# Mutations in a minibinder against an archease-like protein

The target was the archease-like protein of Dictyostelium discoideum.

Target sequence: MESYGLGQLKNFEYLDHTADIMFHTWGKDLKEALEQMVLIMNNYMVELDSVELDDSATEQTISVNGHDMDSLLFALLDEFLFVFSTEFIIFKQVQIISFDRENFSIKAIGKGVELDKSKHTTGTEIKAITYSCMKIEENPDKSDIHVIVDI

Starting binder sequence: RLRERLKRMNQSEKSELLVELIEEARSYPDFKSILDERRREGRSPEFLWMMSNPERLEELAKAMTEAELRIAFKVVMRVLWELRQ

The two are predicted to dock like this:
């Protein structure tokens, strides 16, 4: 049978590409759910059980702004991700100390140590925070957050 | 702290810093092997090509948006961290 003059598939490969992961956290209120979301993001990149806050631990103040609750959530996670990804501080404790819901701003303190491959169990690198399927649910006695990140 | 430094920089200064960091990474003997590993994992292939192409590095860095620069800094700092181990 003659071929049809169109090229046949050759000279190709399928390469691995990172996927997405969804984080779901909750708390008694939105402040706690947000704190948990920052912590679970760090835990995904470095297992927090392998991290000890010793005398080398430092604190950083993180201040972020948004124009609605979704963009404020995005900004919070993106700033903490940036610190980890460029300064390699893994935050084991996070506390929101100011939460302005009218003007969409958060000030938080993170306490952590420098990442050390000899001590710490590393997980998966996060490339970016996304708005995909982002959801904030607030109820009087419980708040839930869902965020998808690119890995 | 890079985050604090970047707050004081305009986009042109950020682009110049990015180029400087990429050039530092390229000076390490393990640079190619680290980039090859990241390529096989599918991590930021466009940026990894840019890091491997010194002739167009400055041109491409200057053309980056703020959002692209933010991702690029995360990638180059991770590569440097791995190389410095």
């Amino acid at each position: 049978m003659e071929s049809y003059g169109l090229g046949q598939l050759k000279n190709f490969e399928y390469l691995d590409h990172t996927a997405d992961i969804m984080f779901h956290t909750w708390g008694k209120d939105l402040k706690e759910a947000l704190e948990q979301m920052v912590l679970i993001m760090n835990n995904y990149m470095v297992e927090l059980d392998s991290v000890e806050l010793d005398d080398s631990a430092t604190e950083q103040t993180i201040s972020v702004n948004g124009h609605d609750m979704d963009s404020l959530l995005f900004a919070l996670l993106d700033e903490f991700l940036f610190v980890f990804s460029t300064e390699f501080i893994i935050f084991k404790q996070v506390q929101i100390i100011s939460f302005d819901r009218e003007n969409f701003s958060i000030k938080a303190i993170g306490k952590g140590v420098e990442l050390d491959k000899s001590k710490h169990t590393t997980g998966t690198e996060i490339k970016a925070i996304t708005y995909s399927c982002m959801k904030i649910e607030e109820n009087p006695d419980k708040s839930d957050i869902h965020v998808i990140v690119d890995i | 702290r890079l985050r604090e430094r970047l707050k004081r920089m305009n986009q042109s200064e950020k682009s110049e810093l990015l180029v400087e960091l990429i050039e530092e990474a390229r000076s390490y003997p393990d640079f190619k092997s680290i980039l090859d590993e990241r390529r096989r994992e599918g991590r930021s292939p466009e940026f990894l090509w840019m890091m491997s192409n010194p002739e167009r590095l400055e041109e491409l860095a200057k053309a980056m948006t703020e959002a692209e620069l933010r991702i690029a800094f995360k990638v180059v700092m991770r590569v440097l961290w791995e190389l410095r181990q």

Nothing was measured in a laboratory; all structures and outcomes here are computed predictions.

## Binder helix 6 and the N-terminus

The first mutant combined G42Q, K74D and W81E. In the starting binder, which served as the template, Gly42 sat in a loop grazing target Asp16, His17 and Thr18. On binder helix 6, Lys74 lay against target Phe82 and Ser85 and hydrogen-bonded to the backbone of target Lys127, while Trp81 covered target Phe88, Leu115 and Lys117. Given these mutations, the binder was predicted to bind far worse, and they were dropped. The mutant could not be placed reliably on the target. Acidic side chains plausibly suit these largely nonpolar patches poorly, but no single mutation could be blamed.

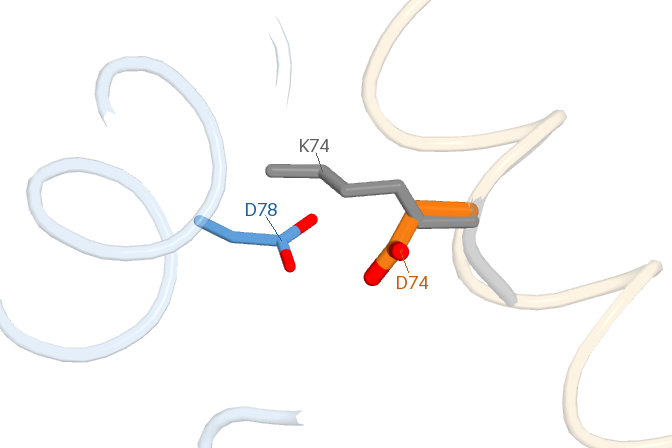
K74D near target Asp78, with the old binder laid onto the new pose, the old side chain in gray, the new one in orange and the target in blue. Dashes in these pictures mark polar contacts in a single prediction; the text follows the consensus of the predictions, so the two can differ.

R78F replaced a helix 6 arginine that rested on target Phe88 and formed a salt bridge with target Glu125. Predicted binding dropped, so the template kept Arg78. The new ring touched target Phe84, Ser85, Phe88 and Glu125 but had no charge to offer. Arginine provides both a nonpolar stem and a positive tip, and extra packing apparently could not replace that combination.

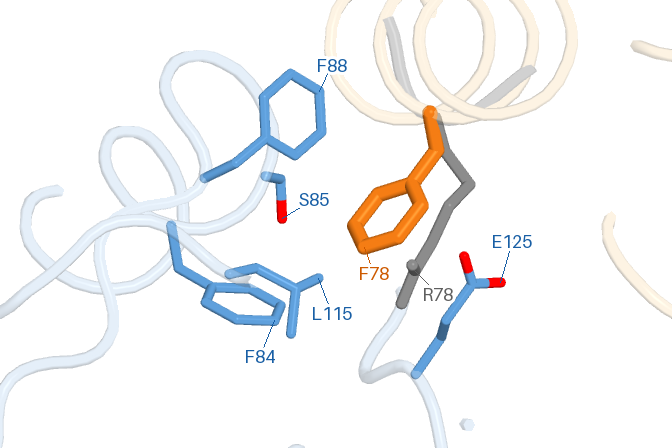
R78F among target Phe84, Ser85, Phe88, Leu115 and Glu125.

R1Q changed the binder's first residue, which leaned on target Gln60 and Glu87. The modelled hold on the target was essentially unchanged, and the template stayed. The glutamine hydrogen-bonded to target Gln60, while binder Arg3 gained a salt bridge with target Glu87. Chain ends are often flexible, and this one may simply have traded comparable contacts.

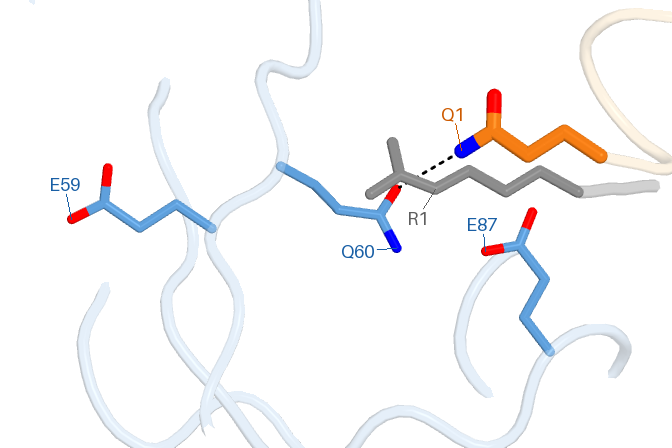
R1Q beside target Glu59, Gln60 and Glu87.

R70H, M77S and E82W came together on helix 6. Binder Arg70 had paired with target Asp78 and Glu79 and lain against target Phe82, binder Met77 had touched target Thr86, and binder Glu82 had paired with target Lys117. The set was predicted to be strongly affinity-reducing and was discarded. The histidine hydrogen-bonded to target Asp78 and still met target Phe82, the serine touched target Thr86 and Phe88, and the tryptophan rested on target Lys117. The salt bridges from binder positions 70 and 82 were gone, a likely cost, though each mutation's share was unknown.

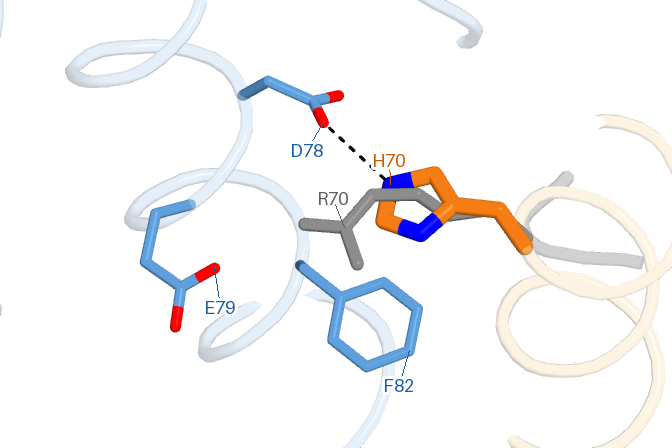
R70H with target Asp78, Glu79 and Phe82.

## Binder helix 3

R38K altered a helix 3 arginine that formed a salt bridge with target Glu125. Computed against the template, the outcome was slightly negative for binding, and the arginine stayed. Lysine preserved the bridge, but binder Glu41 now sat close to target Glu125. Repulsion between those acids might explain the small loss.

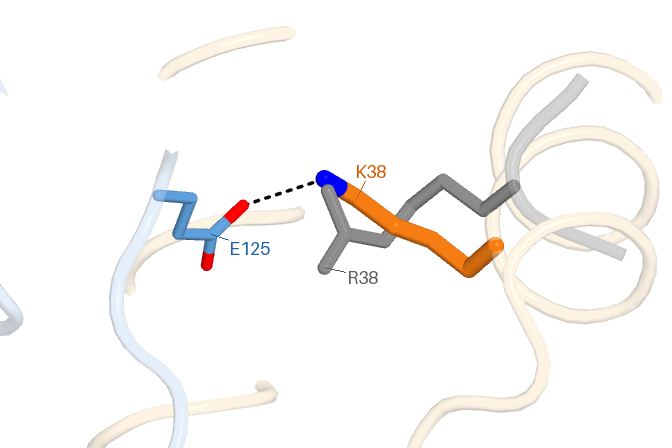
R38K facing target Glu125.

E41N, a turn along the same helix, replaced a glutamate that only brushed target Asp16 and Thr18. With this mutation the binder was expected to bind no differently, and the template stood. The asparagine found no lasting partner, although the backbone of binder Gly42 hydrogen-bonded to target His17 and binder Arg43 paired with target Glu125. Position 41 seemed too peripheral to matter much.

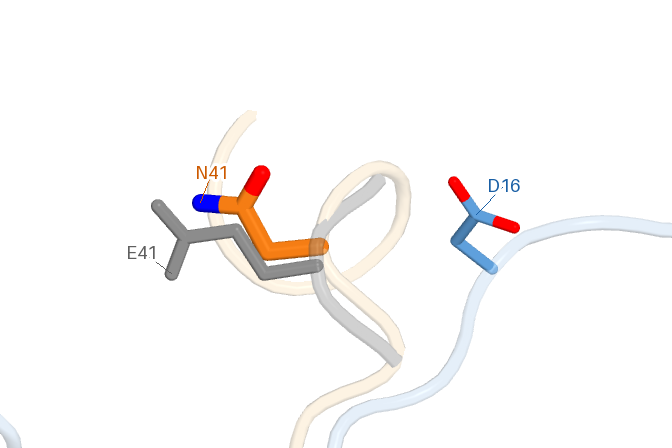
E41N near target Asp16.

## The target surface from Asp78 to Phe88

R70K, K74Y and W81I ran along binder helix 6. The arginine had bridged target Asp78 and Glu79, the lysine had met target Phe82, Ser85 and Lys127, and the tryptophan had spanned target Phe88, Leu115 and Lys117. Predicted binding fell sharply, and none was kept. No dependable arrangement of the complex emerged, so new contacts could not be read. A shorter reach at 70, a bulky ring at 74 and less surface at 81 could each have contributed.

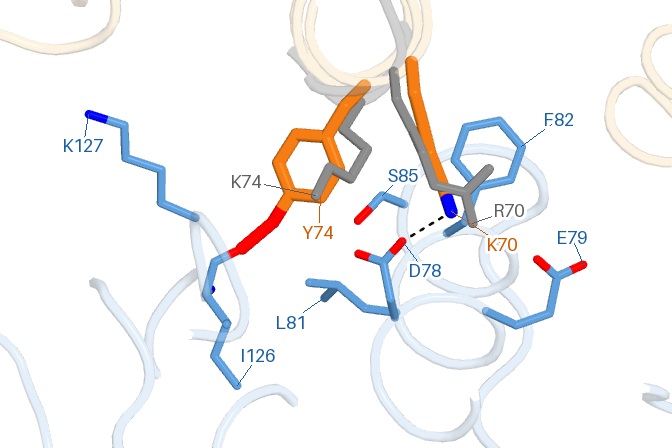
K74Y and R70K with target Asp78, Glu79, Phe82, Ser85 and Lys127.

R70M and E82D changed the binder arginine paired with target Asp78 and Glu79 and the binder glutamate paired with target Lys117. The predicted hold loosened, and the template was retained. The aspartate still reached target Lys117, whereas the methionine kept only the contact with target Phe82. Removing a positive charge from beside the target's acids was the likelier cause, although it was not tested alone.

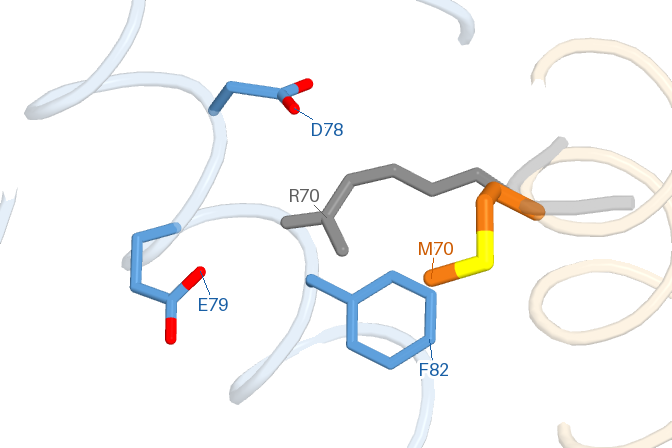
R70M beside target Asp78, Glu79 and Phe82.

R78Y put tyrosine in place of the binder arginine that linked target Phe88 and Glu125. It was computed to be affinity-reducing and was set aside. The tyrosine made only glancing contact with target Ser85, Phe88 and Glu125. As with phenylalanine, a rigid neutral ring seemed a poor substitute for a long charged side chain, even with a hydroxyl added.

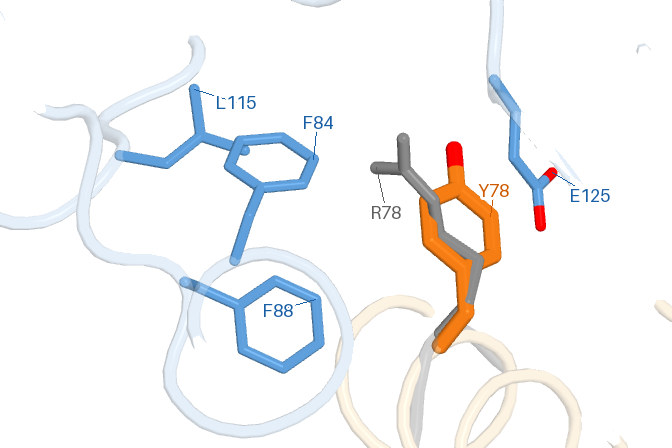
R78Y among target Phe84, Phe88, Leu115 and Glu125.

R1H, L2N and M77Y were made together. Binder Arg1 had touched target Gln60 and Glu87, and binder Leu2, on helix 1, had shared target Thr86 with binder Met77. Relative to the template, the computed outcome was negative, and the set was dropped. Binder His1 and Asn2 made backbone hydrogen bonds to target Glu87, the asparagine also bonded to the backbone of target Thr86, and the tyrosine lay on target Thr86 and Phe88. Meanwhile binder Arg3 left target Phe82, and binder Arg78 lost its bridge to target Glu125. The new contacts may have come at the price of shifting established ones.

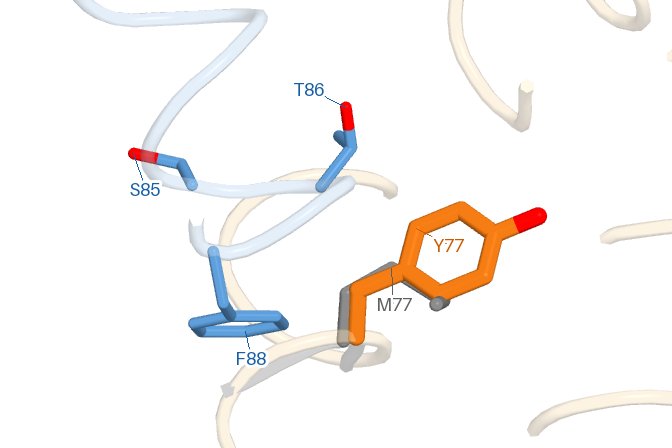
M77Y with target Ser85, Thr86 and Phe88.

## The binder's central loop and helices 1 and 6

G42H added a side chain at the loop glycine that skimmed target Asp16, His17 and Thr18. The binder was predicted to bind about as well as before, and the glycine stayed. The histidine only grazed target Glu125 and Lys127, as might be expected at the rim of an interface. Binder Arg78 again lost its salt bridge, this time without a net penalty, perhaps because new hydrogen bonds from binder Arg1, Arg3 and Arg43 compensated.

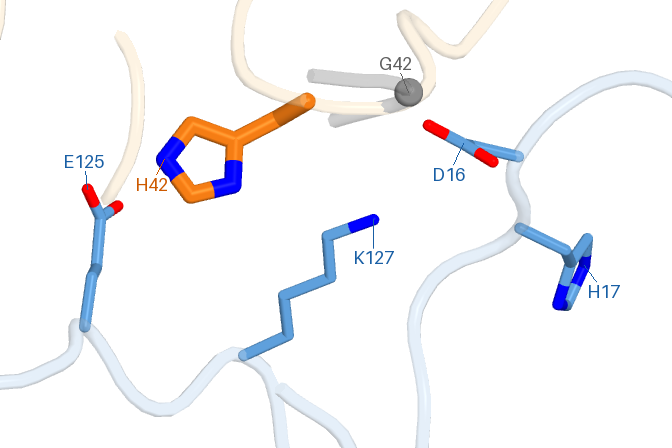
G42H with target Asp16, His17, Glu125 and Lys127.

R3Y replaced a helix 1 arginine that hydrogen-bonded to target Gln60, paired with target Glu79 and lay across target Phe82 and Val83. Predicted binding rose, and this mutant became the template. The tyrosine nestled among target Gln60, Ile62, Glu79, Phe82, Val83 and Glu87, with a hydrogen bond to Glu79. The backbones of binder Leu2 and Tyr3 now bonded to target Glu87, and binder Glu4 bonded to target Gln60. A neutral, polar side chain may suit this partly hydrophobic site, letting the start of the helix, with its unpaired backbone NH groups, settle against the target's Glu87 carboxylate.

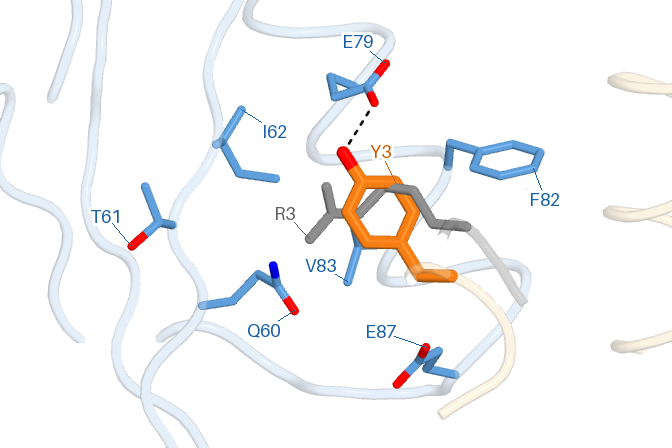
R3Y among target Gln60, Ile62, Glu79, Phe82, Val83 and Glu87.

L2Q and R78K were tried on the new template, where Leu2 rested on target Thr86 and Arg78 met target Phe88 and Glu125. The modelled hold loosened, and neither was kept. The glutamine retained the backbone bond to target Glu87 but left target Thr86, and the lysine touched target Phe88 without bridging to target Glu125. Either loss could have mattered; the lysine suggested that keeping a charge need not preserve a salt bridge when the side chain is shorter.

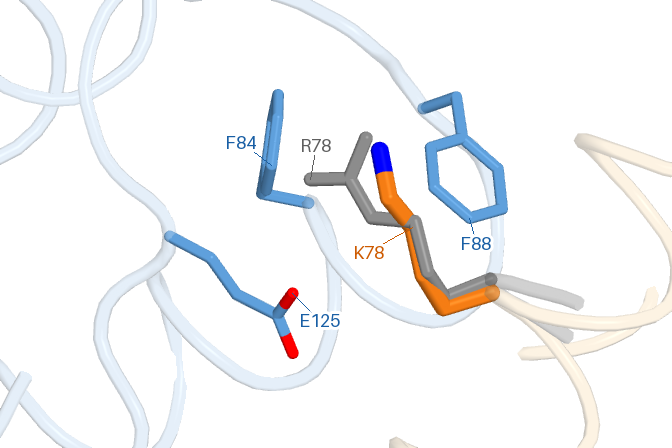
R78K near target Phe84, Phe88 and Glu125.

W49D and M77A changed a helix 4 tryptophan with no persistent target contact and the helix 6 methionine on target Thr86. The pair was predicted to be affinity-neutral and was not adopted. The aspartate also stayed off the target, while the alanine touched target Thr86 and Phe88 and binder Phe73 slipped off target Phe82. Helix 6 apparently passed close enough at position 77 for a methyl group to serve.

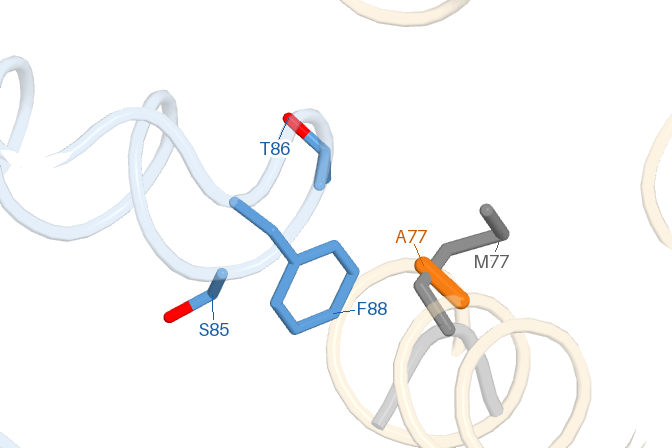
M77A beside target Ser85, Thr86 and Phe88.

L6I and K14Q altered a helix 1 leucine lying against target Phe82 and a helix 2 lysine without a regular target partner. Computed against the template, the outcome was flat, so the template remained. The isoleucine still met target Phe82, and the glutamine made no stable contact. Exchanging similar hydrophobic residues probably preserved what mattered, even though binder Tyr3 lost touch with target Ile62 and binder Glu4 with target Gln60.

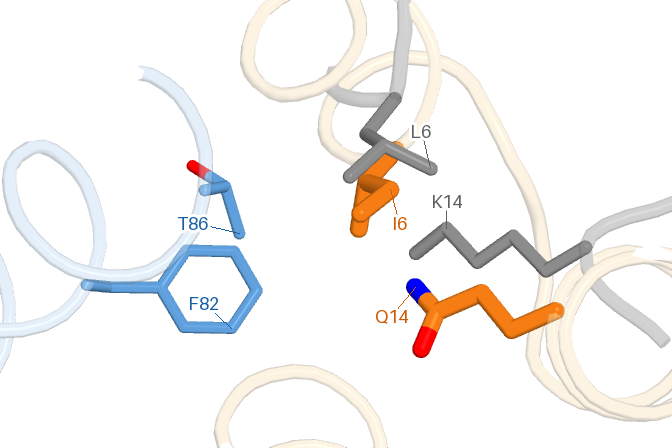
L6I and K14Q, shown with target Phe82 and Thr86.

Y3N and E4H replaced the binder tyrosine seated between target Gln60, Ile62 and the helix carrying target Phe82, along with the glutamate bonded to target Gln60. Given both, the binder was expected to bind no differently, and the template kept Tyr3 and Glu4. The histidine had no settled contact. The asparagine touched target Phe82, Val83 and Glu87, hydrogen-bonded to target Thr86 and Glu87, and kept the backbone bond to the latter, while binder Lys7 paired with target Glu79. An aromatic ring thus seemed dispensable in this setting, and the shared backbone bond may have counted for more.

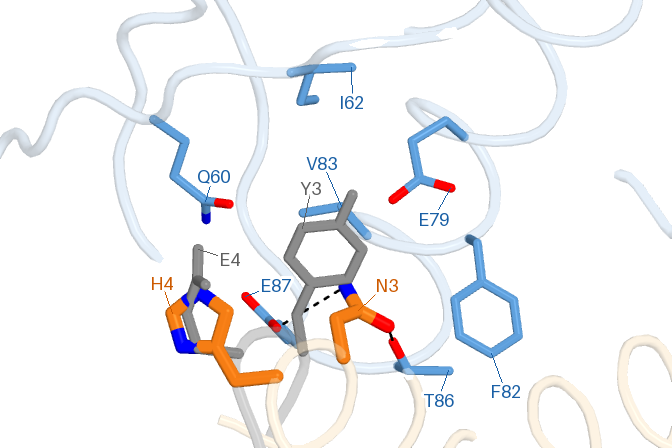
Y3N and E4H with target Gln60, Glu79, Phe82, Val83, Thr86 and Glu87.

## Around target Glu125 and Lys127

R43K was combined with M77A. In the template, loop residue Arg43 lay against target Glu125 and hydrogen-bonded to its backbone, and binder Met77 touched target Thr86. Predicted binding rose, and both mutations entered the template. The lysine formed a salt bridge with target Glu125, and the alanine stayed on target Thr86. Since M77A had been neutral alongside W49D, R43K was the likelier contributor, but it was never isolated. Binder Arg43 had also made this bridge in earlier mutants without a gain, so the contact was at best a partial explanation.

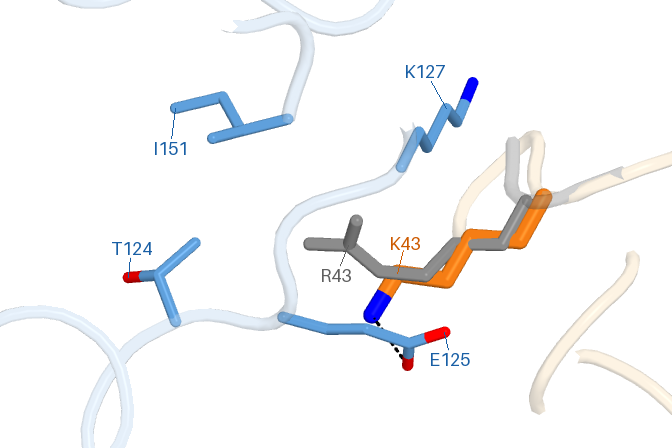
R43K with target Thr124, Glu125, Lys127 and Ile151.

Y3H, R70W and R78W changed the binder tyrosine lying over target Phe82 and Val83, the arginine paired with target Asp78 and Glu79, and the arginine paired with target Glu125. The predicted hold loosened greatly, and the set was discarded. The histidine kept the hydrogen bonds to target Glu79 and Glu87 but no longer reached target Gln60 or Ile62. Binder Trp70 met target Asp78 and Phe82, and binder Trp78 spread over target Phe84, Phe88, Leu115 and Glu125. Losing the arginines' salt bridges probably hurt, and the added bulk may explain why binder Lys74 left target Phe82 and binder Ala77 left target Thr86.

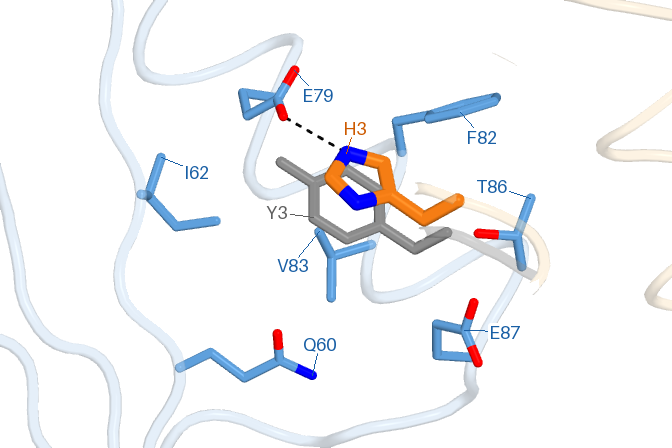
Y3H among target Gln60, Ile62, Glu79, Phe82, Val83 and Glu87.

E16D on helix 2, S44N in the central loop and I71Q on helix 6 all changed binder residues that lacked a consistent target contact. The set was computed to be slightly affinity-enhancing and was carried forward. Binder Asn44 and Gln71 just brushed target Lys127, and binder Asp16 remained without a target partner. Such faint contacts did not explain the small gain.

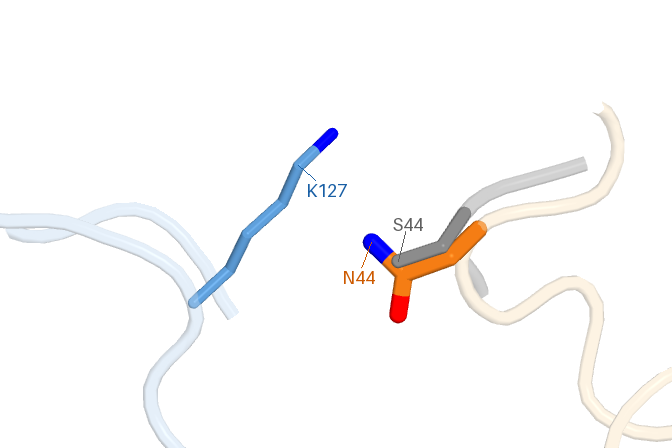
S44N near target Lys127.

## What this target wants from a binder

The best design carried R3Y, E16D, R43K, S44N, I71Q and M77A. It was predicted to bind far better than the starting binder, with a confidently modelled interface.

Best binder sequence: RLYERLKRMNQSEKSDLLVELIEEARSYPDFKSILDERRREGKNPEFLWMMSNPERLEELAKAMTEAELRQAFKVVARVLWELRQ

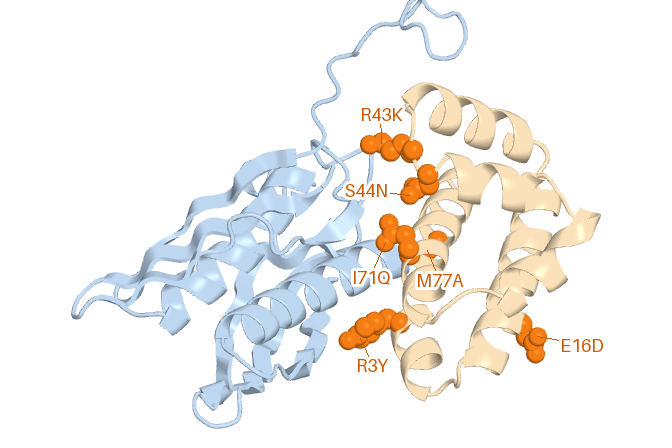
The whole final complex, with the target in pale blue, the binder in pale orange and the side chains that differ from the start as orange spheres.

The predictions favored a binder that covered the target's Phe82 and Phe88 and matched the charges around them. Binder Tyr3, Leu6, Arg70, Phe73 and Lys74 gathered on target Phe82, while binder Ala77, Arg78 and Trp81 met target Phe88. Arginine was preferred at binder position 78, reaching target Glu125, and apparently at 70, facing target Asp78 and Glu79. Binder Arg38 and Lys43 placed further positive charge near target Glu125, although the lysine's bridge did not persist in the best design. Either acid at binder position 82 could pair with target Lys117.

On binder helix 1, the predictions favored a neutral hydrogen-bonding residue at position 3, with its backbone against target Glu87. Tyrosine did better than arginine, and asparagine, tried with E4H, matched tyrosine. Leucine at binder position 2, leucine or isoleucine at 6 and a small alanine at 77 supplied nonpolar contact, while positions 1, 41 and 42 tolerated the single changes tried.

The predictions disfavored aromatic rings at binder position 78, even when they added packing. Every combination that removed binder Arg70 or made Leu2 polar also fared worse, and both that replaced binder Lys74 and Trp81 fared far worse. Those positions were changed only alongside others, so their separate contributions remained uncertain, but the predictions favored leaving them intact.